The binder covered a largely hydrophobic surface on a BclA C-terminal domain-containing protein from Sporolactobacillaceae. Its N-terminal strand ran between two target strands, pairing with both, while its first and third helices lay against a neighbouring patch rich in leucine and valine.

Target sequence: MVDLAVTGTPIPLPLTAPILVTECVRISPTGGLIVQEAGDYLIQFTASVLVVSATGGLSVYADSRFLGNAGPLSALGLANFAQIVRLKEGDLIQVVAEGPIAAGVLGQGTLTVARLG

Starting minibinder, 76 residues: DIATISLGLSEKERKKFRELKKDIIKLFFEDDDDELDDEEYLKILRNILDSYDVHFSEKNIKMLLAALKKAKKENQ

Predicted starting complex, target first:
């Protein structure tokens, strides 16, 4: 299980295990997906969590551009995010645990980036 | 053109987390209309977490209990 305690610096989720990868996207060694061509993309993230949090969350970024968060974190629930967004060549799509999150574990998480046009 | 990546968790680790969630859901949301007192809930919740090697501090287990009770109340 992935530890979700965040008391300081935000932590990019270690999304590095390929399920399906094609030529338009590369895997970042620090977690996430690097877009190879500009275009319109569907970004989808889901995760299963057990969490103790007052205000912290899981945030989705394209490089430094905040796209949104994966819903409010509940004690026992799913985190979900879906958005169609214009991306540029080289944009890093990542999910970042942002504090404060007092304690938590993440037992499942998938990030999908699909080119629409 | 599509890419999907996941957390680098083993099948064993993913199964362990699913069972953890199942046990907590059973404790708070299934087949029990009688409320246990807080000390009974805390003891059972601590035992569940320990059995899955989840090591929260006592403060954080108490905060988790409060959050789960709030979620139970909102589902009623």
């Amino acid at each position: 299980m992935v530890d979700l305690a965040v008391t300081g610096t935000p932590i990019p989720l270690p999304l590095t295990a390929p399920i399906l990868v094609t030529e338009c996207v590369r895997i970042s060694p620090t977690g996430g997906l690097i877009v190879q061509e500009a275009g319109d993309y569907l970004i989808q993230f889901t995760a299963s969590v057990l969490v103790v949090s007052a205000t912290g969350g899981l945030s989705v970024y394209a490089d430094s551009r905040f796209l949104g968060n994966a819903g409010p974190l509940s004690a026992l629930g799913l985190a979900n995010f879906a958005q169609i967004v214009r991306l540029k060549e080289g944009d890093l799509i990542q999910v970042v645990a942002e504090g404060p999150i007092a304690a938590g574990v993440l037992g499942q998480g998938t990030l999908t980036v699909a080119r629409l046009g | 053109d599509i890419a999907t990546i996941s957390l680098g968790l083993s099948e064993k680790e993913r199964k362990k987390f699913r069972e953890l969630k199942k046990d907590i859901i059973k404790l708070f949301f299934e087949d029990d209309d009688d409320e246990l007192d807080d000390e009974e809930y805390l003891k059972i919740l601590r035992n569940i977490l320990d059995s899955y090697d989840v090591h929260f501090s006592e403060k954080n287990i108490k905060m988790l209990l409060a959050a789960l009770k709030k979620a139970k109340k909102e589902n009623q």

All structures here, and all gains, losses and ties in binding, were computed rather than measured. Each mutant was built on and compared with the incumbent, the best design up to that point.

A67D improved predicted binding and was carried forward. In the binder's third helix, the alanine had only grazed target A75, whereas the aspartate hydrogen-bonded to the backbone of target S53. That bond may have helped anchor the helix.

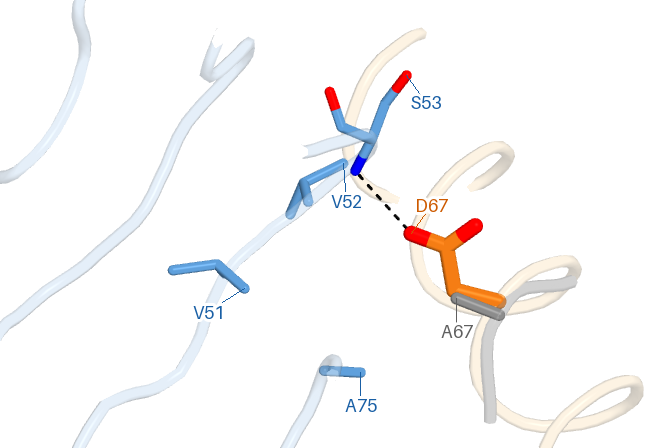
A67D near target V52, S53 and A75, with the old side chain gray, the new one orange and target residues blue. These views use one predicted model apiece and draw its polar contacts as dashes; only those that persist from model to model count as bonds in the text.

I2N left predicted binding about the same, so the incumbent stayed. This strand position lost its contacts with target L20 and T112 but kept A114 and its backbone hydrogen bonds to T22, suggesting that the backbone mattered more than the side chain.

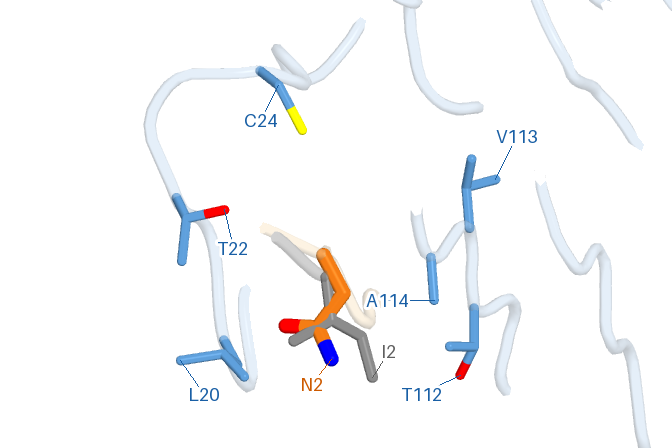
I2N beside target L20, T22, T112 and A114.

With A3V/I25V, computed binding went down. The strand's new valine added target V21 to its contacts with V25 and L33, but binder I2 lost its hydrogen bonds to target T22. Position 25, in the first helix, only brushed target L76 either way. Crowding at position 3 was a plausible cause, though neither mutation was tested alone.

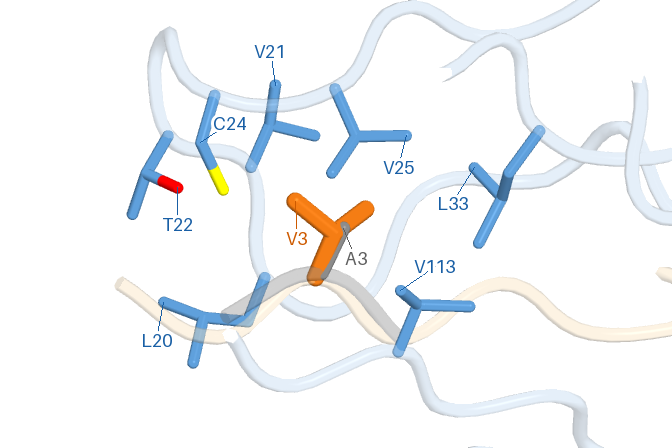
A3V among target V21, T22, V25 and L33.

I5V made no appreciable difference to predicted binding and was not kept. The shorter strand residue no longer reached target G32 but still met L15, A17, I27, L33 and L111. Valine apparently filled enough of this hydrophobic pocket.

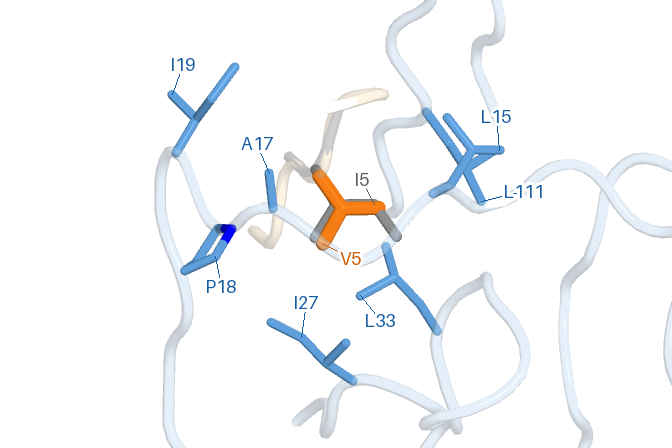
I5V among target L15, A17, I27, L33 and L111.

S6L/K16R reduced predicted binding. Leucine preserved the strand's pairing with target T16 and A17 and added a contact with T110. In the first helix, arginine scarcely reached target M1, where lysine had rested, and binder F17 lost target L50. Either mutation could have been responsible.

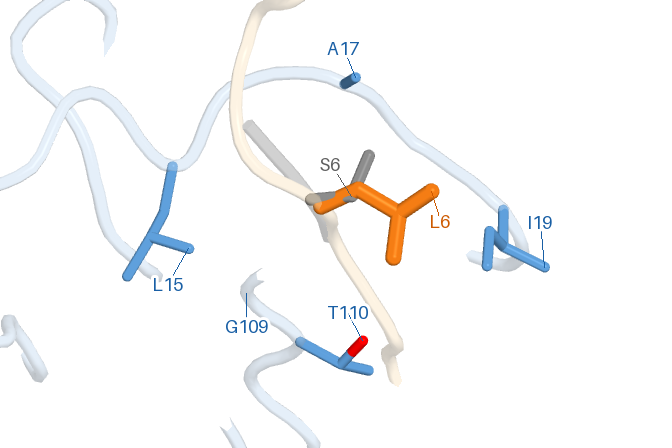
S6L next to target A17, I19 and T110.

L7K sent computed binding down sharply. In the loop after the strand, leucine had nestled among target V2, P14, L15 and L106. Lysine instead hydrogen-bonded to the backbone of target L15, S28 and G32, and its own backbone switched partners from G109 to L111. Binder I2 also lost its bonds to target T22. A charge poorly suited to the hydrophobic site probably pushed the strand out of register.

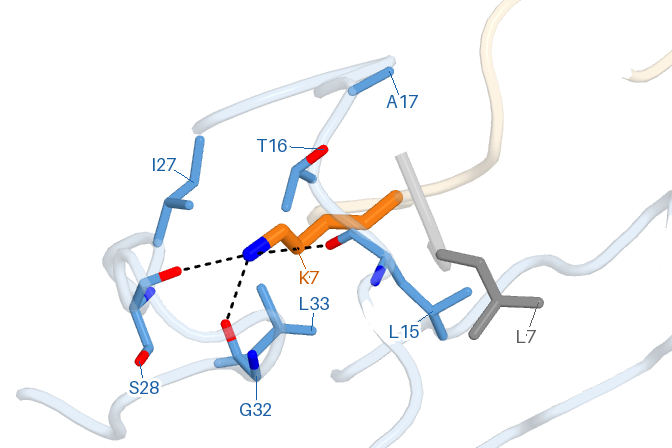
L7K near target L15, I27, S28 and G32, with the old binder laid onto the new pose.

Binder L20F, in the first helix, lowered predicted binding. Phenylalanine touched target M1 and L50 just as leucine had, but binder L9 and K16 lost M1, and binder F17 lost L50. The larger ring may have displaced its neighbours.

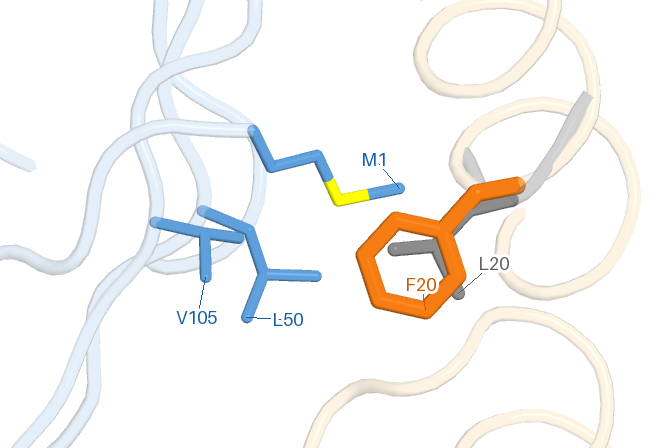
Binder L20F against target M1, L50 and V105.

For E13K/D67T, computed binding fell. Binder E13, in the first helix, and D67 had hydrogen-bonded to the backbone of target M1 and S53, respectively, and their replacements made only glancing contacts. Carboxylates are good acceptors for backbone amides, so either loss could have mattered.

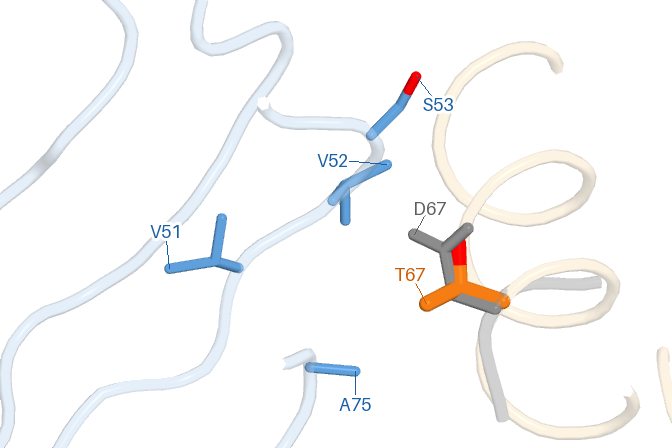
D67T near target V52, S53 and A75.

F17S/D67E reduced predicted binding. Glutamate kept the bond to target S53, which pointed tentatively to position 17 in the first helix. There, phenylalanine had spanned target M1, S48 to L50, and V105 to G107. Serine retained only M1 and G107, and its new hydrogen bond to the G107 backbone seemed a poor substitute for the ring.

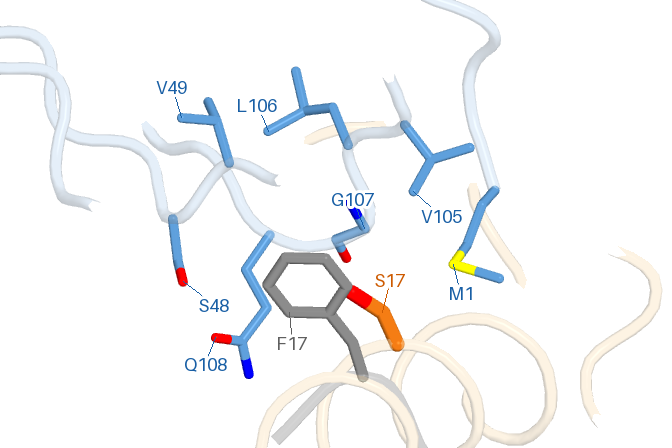
F17S facing target M1, S48, V49, V105 and G107.

With D1S/S6D, computed binding went up, and this mutant became the incumbent. At the binder's N terminus, serine kept the contact with target C24 and the backbone bond to R115. In the strand, aspartate still paired with target T16 and A17 and touched I19. Binder L7 regained a contact with target Q108, but the contacts did not clearly explain the gain or assign it to either mutation.

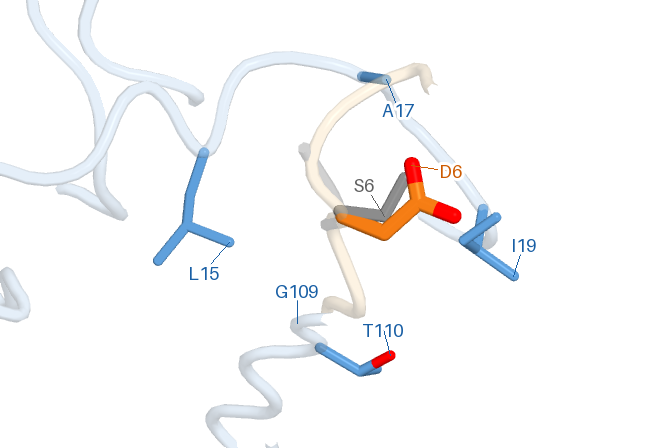
S6D next to target A17, I19 and T110.

A71Q improved predicted binding and joined the incumbent. Alanine, in the third helix, had made no consistent contact with the target. Glutamine lay against target S74 and L76 and hydrogen-bonded to the backbone of A75 and L76. Its length and amide group likely let it engage groups beyond alanine's reach.

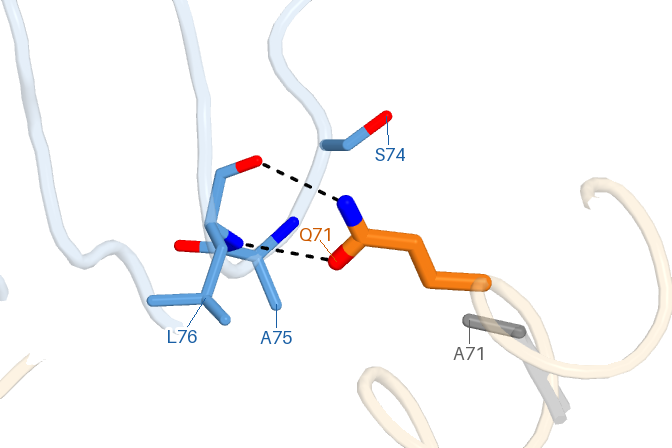
A71Q beside target S74, A75 and L76.

After I24M, predicted binding was essentially unchanged, and the isoleucine stayed. This first-helix residue had bridged target L50 and L76, while methionine touched only L76. Binder L20 also lost target L50, so those contacts appeared dispensable here.

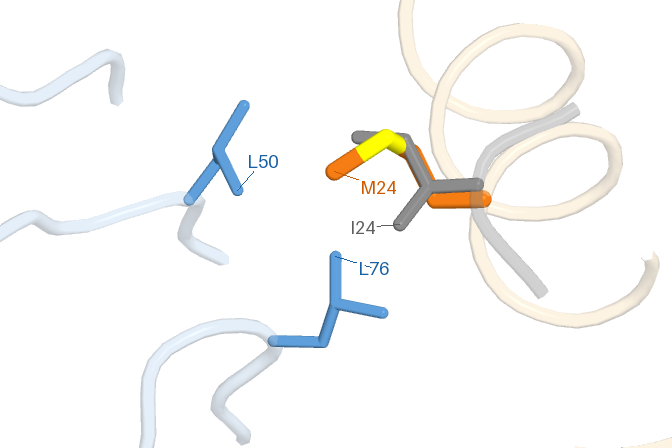
I24M with target L50 and L76.

I2F held computed binding roughly level and was not adopted. The ring traded a contact with target T112 for one with T22, keeping L20, A114 and the backbone hydrogen bonds. As with asparagine, the strand pairing seemed to count for more than the side chain.

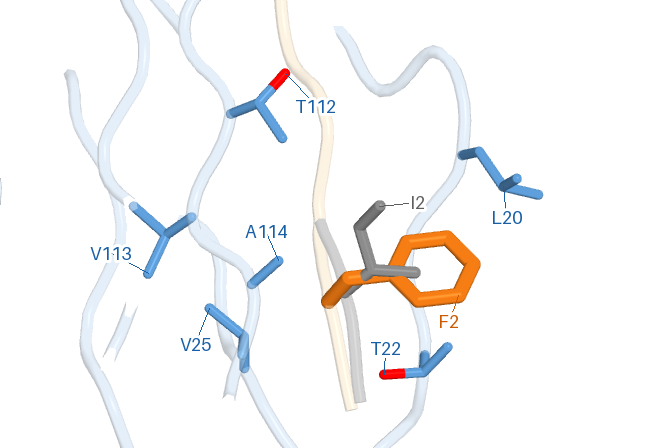
I2F beside target L20, T22, T112 and A114.

K16F was about neutral for predicted binding, leaving the incumbent in place. Phenylalanine only skimmed target M1, against which lysine had rested, so the added hydrophobic surface apparently found little to cover.

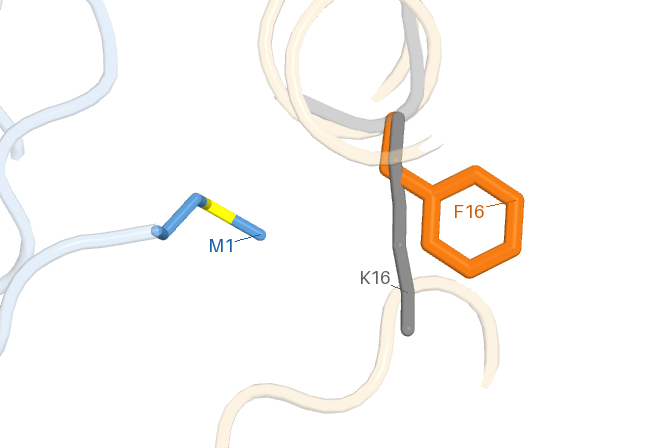
K16F near target M1.

S1W/F17S greatly reduced predicted binding. Tryptophan left target C24 for E23, V25, Y41 and V113, keeping the backbone bond to R115. Serine at position 17 gave up target S48, V49 and V105. The missing phenylalanine was again a suspect, although the tryptophan may have contributed.

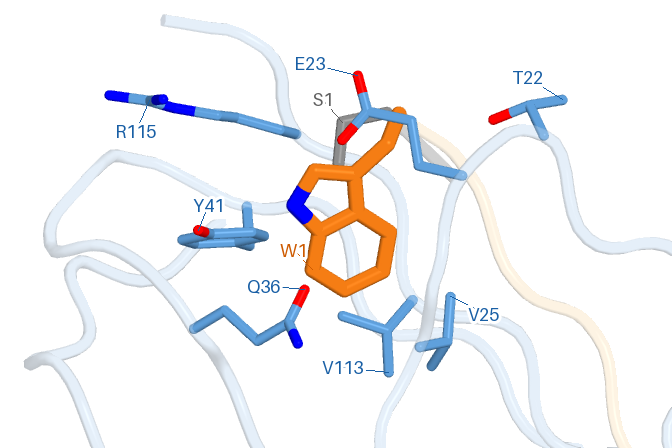
S1W among target E23, V25, Y41, V113 and R115.

With T4V/F17K, computed binding dropped steeply. Valine preserved the strand's pairing with target I19 and L20 but, lacking a hydroxyl, lost the hydrogen bond to T112. Lysine at position 17 lost target V49 and bonded to target S48, while binder K21 lost its own bond to that serine. Removing a polar contact and putting a charge on a mostly nonpolar patch could both have been costly.

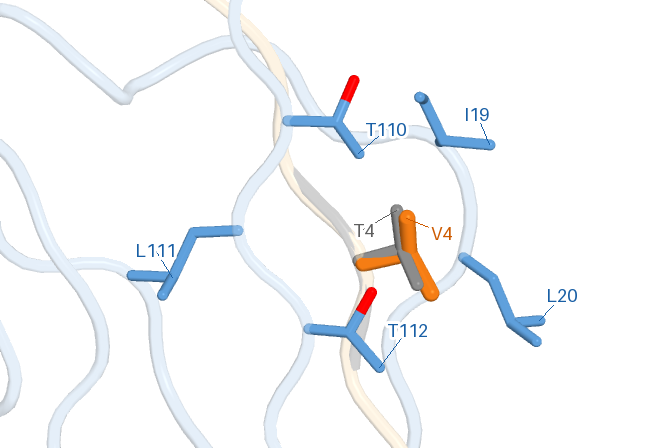
T4V beside target I19, L20 and T112.

The best design overall carried D1S/S6D/A67D/A71Q. Its predicted binding was far better than the starting design's, and its interface was modelled with confidence.

Final sequence: SIATIDLGLSEKERKKFRELKKDIIKLFFEDDDDELDDEEYLKILRNILDSYDVHFSEKNIKMLLADLKKQKKENQ

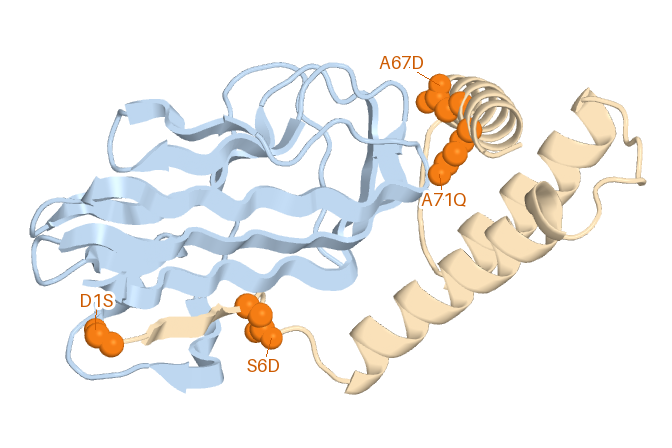
The final complex, with the target pale blue, the binder pale orange and the side chains of D1S/S6D/A67D/A71Q as orange spheres.

For this target, the predictions favored a binder strand held in register between target T16 to T22 and L111 to R115. Binder position 5 suited a branched hydrophobic residue, either isoleucine or valine, and position 7 strongly preferred leucine to lysine. Position 2 tolerated both polar and aromatic side chains. A small alanine at 3, a hydrogen-bonding threonine at 4, and serine at 1 with aspartate at 6 were also favored, though only on the evidence of paired mutations.

On the helices, the predictions favored polar side chains that reached the target's backbone: aspartate at 67 for target S53, and glutamine at 71 for target A75 and L76. Phenylalanine at 17 looked worth keeping, since every mutant lacking it fared worse, although each carried a second mutation. The changes to avoid were a charge in the hydrophobic site at binder position 7, a bulky ring in place of leucine at 20 and, probably, a small or charged residue at 17.